A tryptophan in a loop of the type III secretion protein HrpB4, from Sphaerotilaceae, is the most distinctive residue of the site considered here. Beside it, the target's helices present a largely nonpolar surface interrupted by an aspartate and an arginine. A 93-residue minibinder meets this surface with its second and third helices.

Target sequence: MSAVLASRSAAEAAGPLPPRGDTTHMPGSHATDMPSGDTIARLAGWAVAFDAKLCGLAEDLDTSWRQALLGPWSFLDAMPPERAAVLWPRLWRDRLAHEGHWPALGRFDDPLTRLCLLPRGDLLQRLCTLALARRPGVLRCCIDRSVRAPLQRALGDTFSVLSTFSPQGRPVDAAQAAWSPVQWACVGFADWSAALAGDSRLITTLVRWSLPRQALDQVLDAAPVPAERPVAAALAALGQAEVTWPC

Starting binder sequence: GEEEERAEDIRQINETMAVVRRAAREVRAGEFANLAEVEAGRAVMARAIRMIDKSKNVAYQYDLFRLLIRLIKPFAVKLAAYERRKANGEVDD

The two are predicted to dock like this:
């Protein structure tokens, strides 16, 4: 059950898509130098997933962001949902106007970029997974059941995979080893955002809005234990254990 | 100045939206009966995607993505149908 990730986004994106595998050539100077049908289908799936993320963004907001983002649009919370759904896109257009350029569809070939497509629950699980995959010592030092049980619930089947990494981990400060899954998701956010290439402000903002503002600020102020692995290495280790990240 | 730049941005956005809408109509009307029609649809798709990716006006990119969905979904459906017919030997290419 816990391996059921990105189900909303992945199901819609994967419907008409062929398997990934073929790299296509994104053109020469000639208009007929076109991406393959497989590449177009992948771009289509990512476009659909991105639209679905934006359409569901109100449901993905952490409550700590709602007051800041709504402002004069606060009436949307009291409006029938079907009527509010017509107006949410206007709000997002306004709030995202200054967050840099939208990602070209081809950027979603990068798994890091695809993270932003996930609904909030899956997103938080993936961020938590990334943080702990990079810091095996956390689970090694996490012996208190009151700390481990929430992590197991939040991570699902991925918890057992991460536990196989823990014998190689270095000791972690006891205070940080007791952090909650949401706090580790905030650490994962910092890890993930630092690994993104190019202009990623919009992508980062979409993910930031799923995190509690207070927890994110607290984690950044506390200076999380340094990662033992680069992001790429952590993702490779997850892949070798057949954990799909992010989707 | 800024007024001229805004007017040019709006003109370019409207032009891009018109191209994408036309592309969507062409893809929806296409039968994709053979490889030539598939390649024509692919070229239409690639042009629309390229125009959207080149757009610099962040304020309108949400609307452009909504239009892109109207274009890409029918293309992907028709392409999958063509591939199935081709695999069944039902296409004369």

All structures and binding changes below are computed predictions, not experimental observations. Each variant is compared with the parent sequence, the best design up to that point.

## Variant 1: R66E

In helix 3 of the binder, R66E is predicted to weaken binding greatly. R66 forms a salt bridge with target D51, and glutamate would put like charges together. The variant cannot be placed reliably on the target, so repulsion remains an inference.

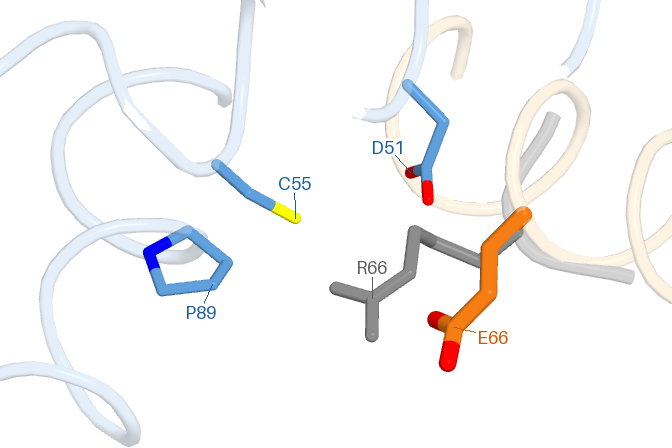
R66E overlaid on the parent pose, with the old side chain gray, the new one orange, and target D51, C55 and P89 blue. The close-ups each come from a single predicted structure, whose polar contacts are dashed; the text counts only contacts that most of the models share.

## Variant 2: R66L

If we introduce R66L, we expect much looser binding. No dependable pose emerges, but leucine cannot pair with target D51. Since neutral and acidic replacements both do badly, the positive charge itself probably matters.

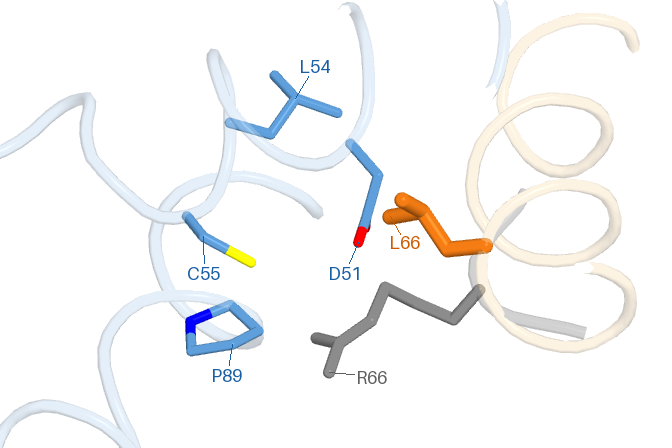
R66L overlaid on the parent pose, near target D51, L54, C55 and P89.

## Variant 3: D53S

D53S leaves the binder's predicted hold on the target much looser. From helix 2, D53 rests against target A104 and hydrogen-bonds to the backbone of L105. Serine may be too short to reach that backbone, although the variant's placement is uncertain.

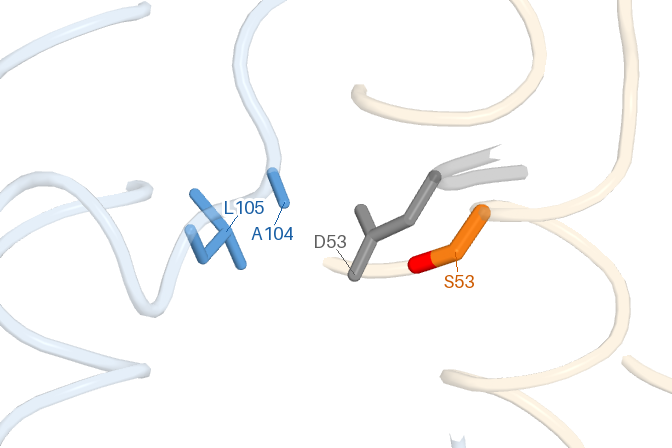
D53S beside target A104 and L105.

## Variant 4: A46K and I69K

Together, A46K and I69K in the binder weaken predicted binding. A46 in helix 2 touches target P35, while I69 in helix 3 lies against target A47 and D51. Long, charged lysines may fit these packing sites poorly, but no reliable pose is available and neither replacement is tested alone.

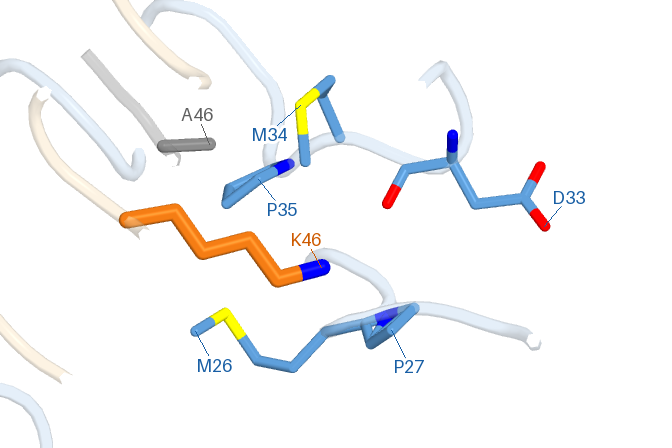
A46K overlaid on the parent pose, near target D33, M34 and P35.

## Variant 5: I69W

With I69W, we expect looser binding. The indole ring may be too bulky for the space isoleucine fills against target A47 and D51, though its own contacts cannot be assigned. The starting design remains the parent sequence.

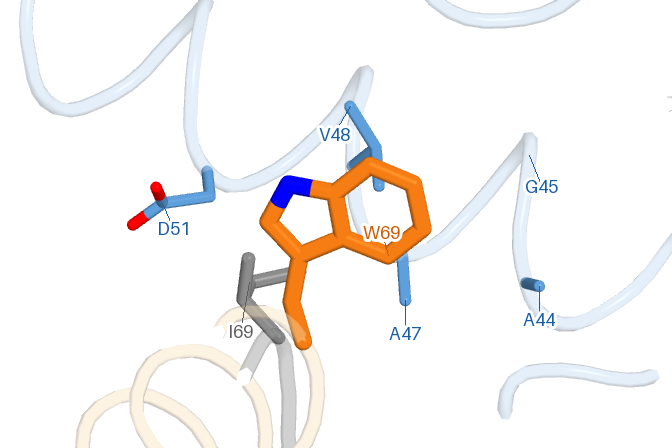
I69W overlaid on the parent pose, near target A44, A47, V48 and D51.

## Variant 6: V58P and F65H

V58P and F65H, both in helix 3, leave the modelled hold much tighter. Proline keeps valine's contact with target A97 and adds H101. Histidine preserves the ring packing against target F50 and W102, also meets A47 and D51, and hydrogen-bonds to D51. A polar ring plausibly suits this partly aromatic, partly acidic patch.

The binder also shifts, bringing its A46 onto target I40 and its Y62 onto target W92. The two replacements cannot be credited separately, and both enter the parent sequence.

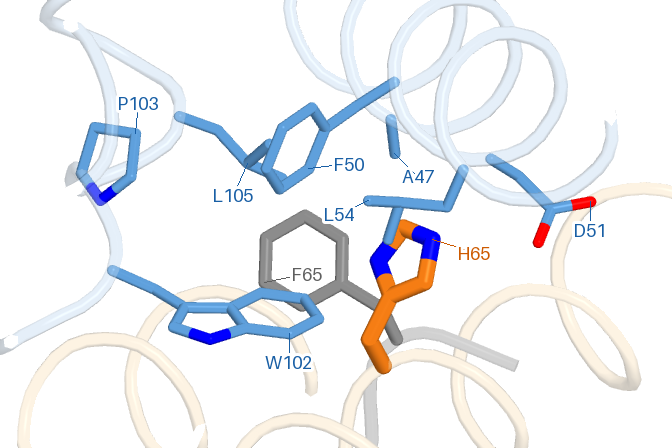
F65H among target A47, F50, D51 and W102.

## Variant 7: Q61F and D63G

In binder helix 3, Q61F and D63G sharply weaken computed binding. Phenylalanine still lies against target W102 but loses glutamine's hydrogen bond to its backbone. Glycine gives up both packing and a salt bridge with target R93, and may destabilize the helix. Binder P58 and Y62 also lose touch with target H101 and W92, respectively. Either replacement could be responsible.

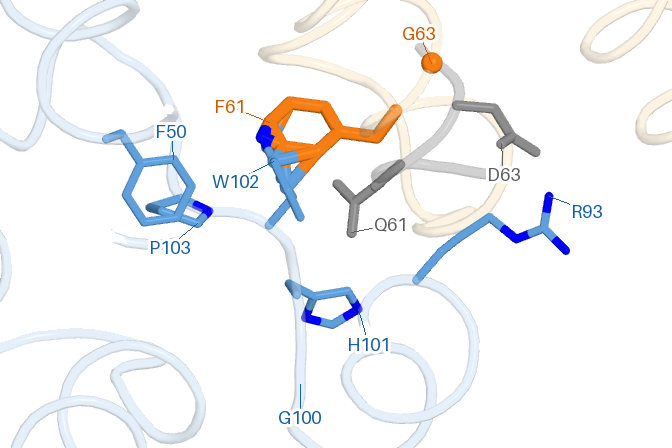
Q61F and D63G with target R93, H101 and W102.

## Variant 8: K56L and I72L

If we introduce K56L and I72L, the prediction is far looser binding. Binder loop residue K56 makes a backbone hydrogen bond to target H101, and I72 in helix 3 sits against target A44. Altered loop geometry or side-chain branching could be at fault, but without a trustworthy pose the contacts cannot say.

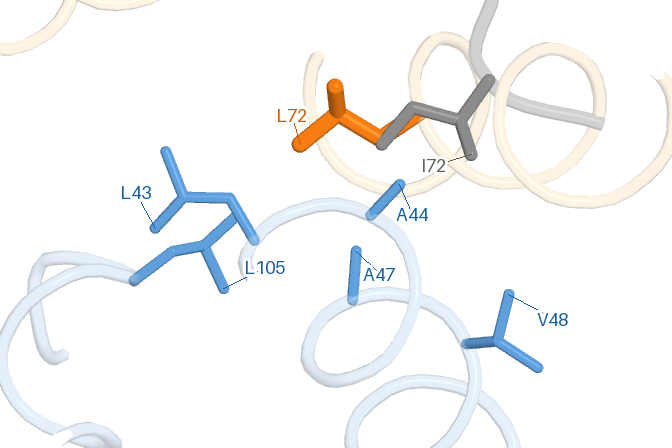
I72L near target L43, A44, A47 and V48.

## Variant 9: Q61H and R66L

Q61H and R66L leave the predicted hold far looser than that of the parent sequence. There, Q61 hydrogen-bonds to the backbone of target W102 and R66 pairs with target D51. The new arrangement is unresolved. R66L is damaging alone in variant 2, so little can be concluded about Q61H.

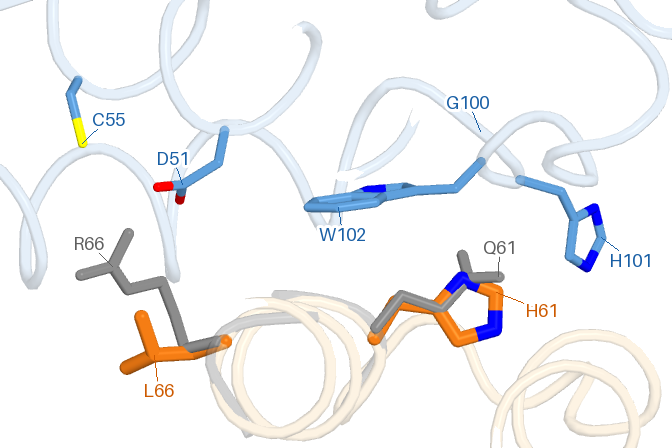
Q61H and R66L overlaid on the parent pose, near target D51, H101 and W102.

## Variant 10: Y62F and I72L

Y62F and I72L in binder helix 3 are predicted to weaken binding severely. Y62 nestles among target L54, P89, W92, R93, L96 and W102, while I72 meets target A44. The variant has no convincing pose. Losing the tyrosine hydroxyl may matter, but I72L also occurs in variant 8 and could account for both results.

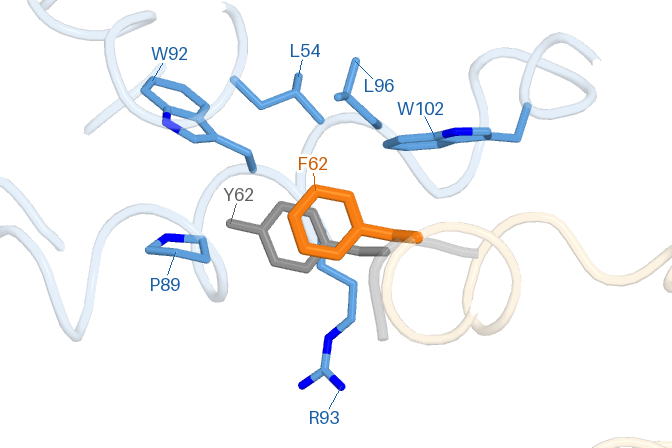
Y62F among target L54, P89, W92, R93, L96 and W102.

## Variant 11: G30K and H65F

On introducing G30K and H65F, we expect much looser binding. Binder loop position 30 makes no lasting target contact with either residue. Phenylalanine at 65 retains the packing against target A47, F50, D51 and W102 but cannot hydrogen-bond to D51.

The binder shifts, separating its A46 from target I40 and its P58 from target H101, and breaking the hydrogen bond from its D53 to target L105. This points to histidine's polarity as important, although an indirect effect of G30K is not excluded.

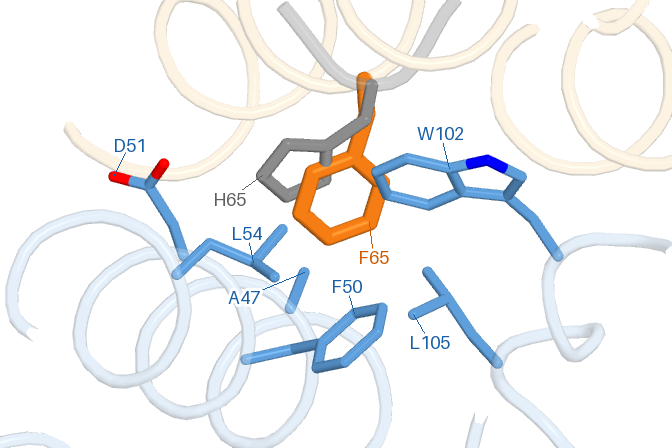
H65F among target A47, F50, D51 and W102.

## Variant 12: E39D and A80V

E39D and A80V leave the computed hold about as it was. E39 in helix 2 only grazes target M34, and the shorter aspartate makes no persistent contact. Neither alanine nor valine at 80 in helix 3 engages the target. Binder H65 gains a hydrogen bond to the backbone of target D51 without evident benefit, and the pair is not retained.

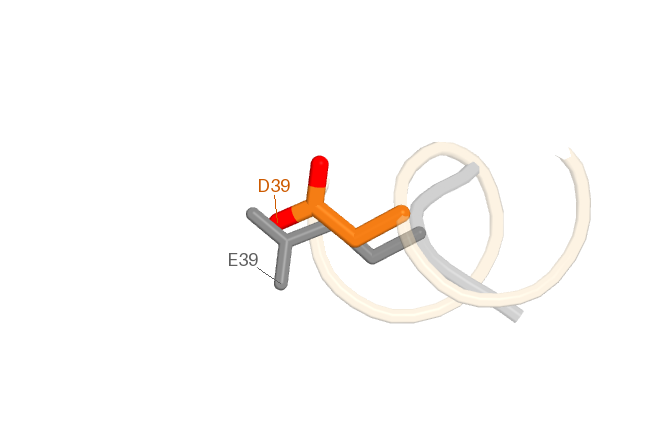
E39D, with no target residue near enough to be drawn.

## Variant 13: Y60L

In binder helix 3, Y60L strengthens predicted binding. Tyrosine has no stable target contact and leucine merely brushes target R93, so direct packing hardly explains the gain.

The interface may instead settle differently. Binder Y62 and H65 gain hydrogen bonds to the backbones of target P89 and A47, respectively, and binder R42 gains contact with target I40, while H65 stops packing against target D51. Y60L joins the parent sequence.

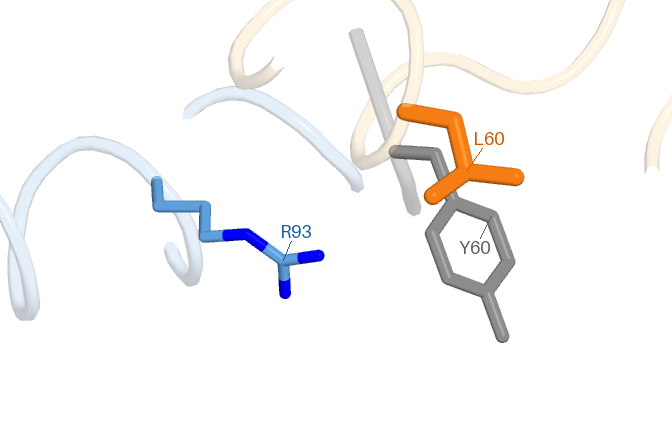
Y60L beside target R93.

## Variant 14: A59S and D63K

If we introduce A59S and D63K in helix 3, we expect far looser binding. A59 only skims target R93 and A97, whereas D63 forms a salt bridge with R93. Repulsion between lysine and that arginine is the likelier cause, but the pose is uncertain and the replacements are not separated.

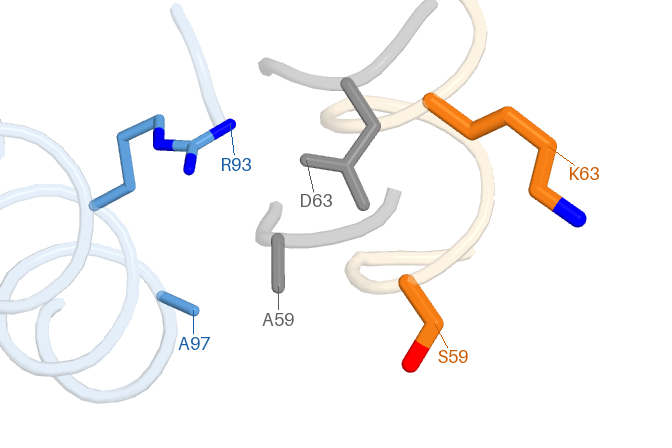
D63K and A59S near target R93 and A97.

## Variant 15: R42E and H65R

R42E and H65R leave the modelled hold much looser. In helix 2, glutamate keeps R42's contact with target I40 and trades packing against G37 for a hydrogen bond to its backbone. Arginine at 65 abandons target A47, F50 and W102, instead touching L105 and hydrogen-bonding to the P103 backbone. It may be too long for the histidine site.

The binder shifts and makes some new contacts, but its M45 and A46 leave target I40 and its Y62 leaves target W92. Both replacements may contribute, and neither is kept.

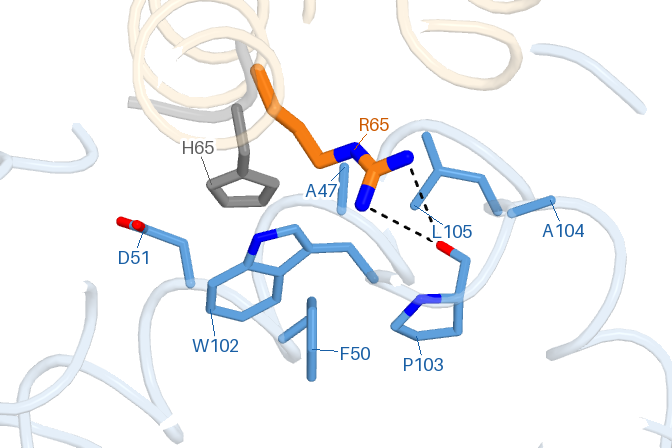
H65R with target A47, F50, W102, P103 and L105.

## The resulting design

The best design overall carries V58P, Y60L and F65H, and is predicted to bind far better than the starting sequence.

Final binder sequence: GEEEERAEDIRQINETMAVVRRAAREVRAGEFANLAEVEAGRAVMARAIRMIDKSKNPALQYDLHRLLIRLIKPFAVKLAAYERRKANGEVDD

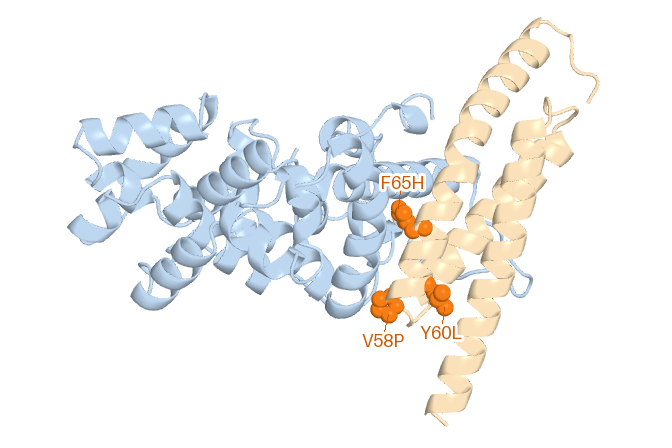
The final complex, with the target pale blue, the binder pale orange, and side chains that differ from the start as orange spheres.

The predictions favor a binder whose helix 3 surrounds target W102 with side chains that both pack and hydrogen-bond. Glutamine at 61 engages that tryptophan's backbone, tyrosine at 62 lies among target W92, R93 and L96 while bonding to the P89 backbone, and histidine at 65 fits between target A47, F50 and W102. Complementary charges accompany this core, with binder R66 facing target D51 and binder D63 facing target R93.

The favored design also has proline at 58 against target A97, leucine at the peripheral position 60, and isoleucines at 69 and 72 along the target helix bearing A44, A47 and V48. From binder helix 2, M45, A46 and I49 cover target I40 and L43, and aspartate is preferred to serine at 53, beside target A104.

The predictions argue against removing the charge at binder position 66 or placing tryptophan at 69. With less certainty, because the evidence comes from paired replacements, they also disfavor losing the acid at 63, exchanging histidine 65 for phenylalanine or arginine, and assuming that conservative changes at 62 and 72 are harmless.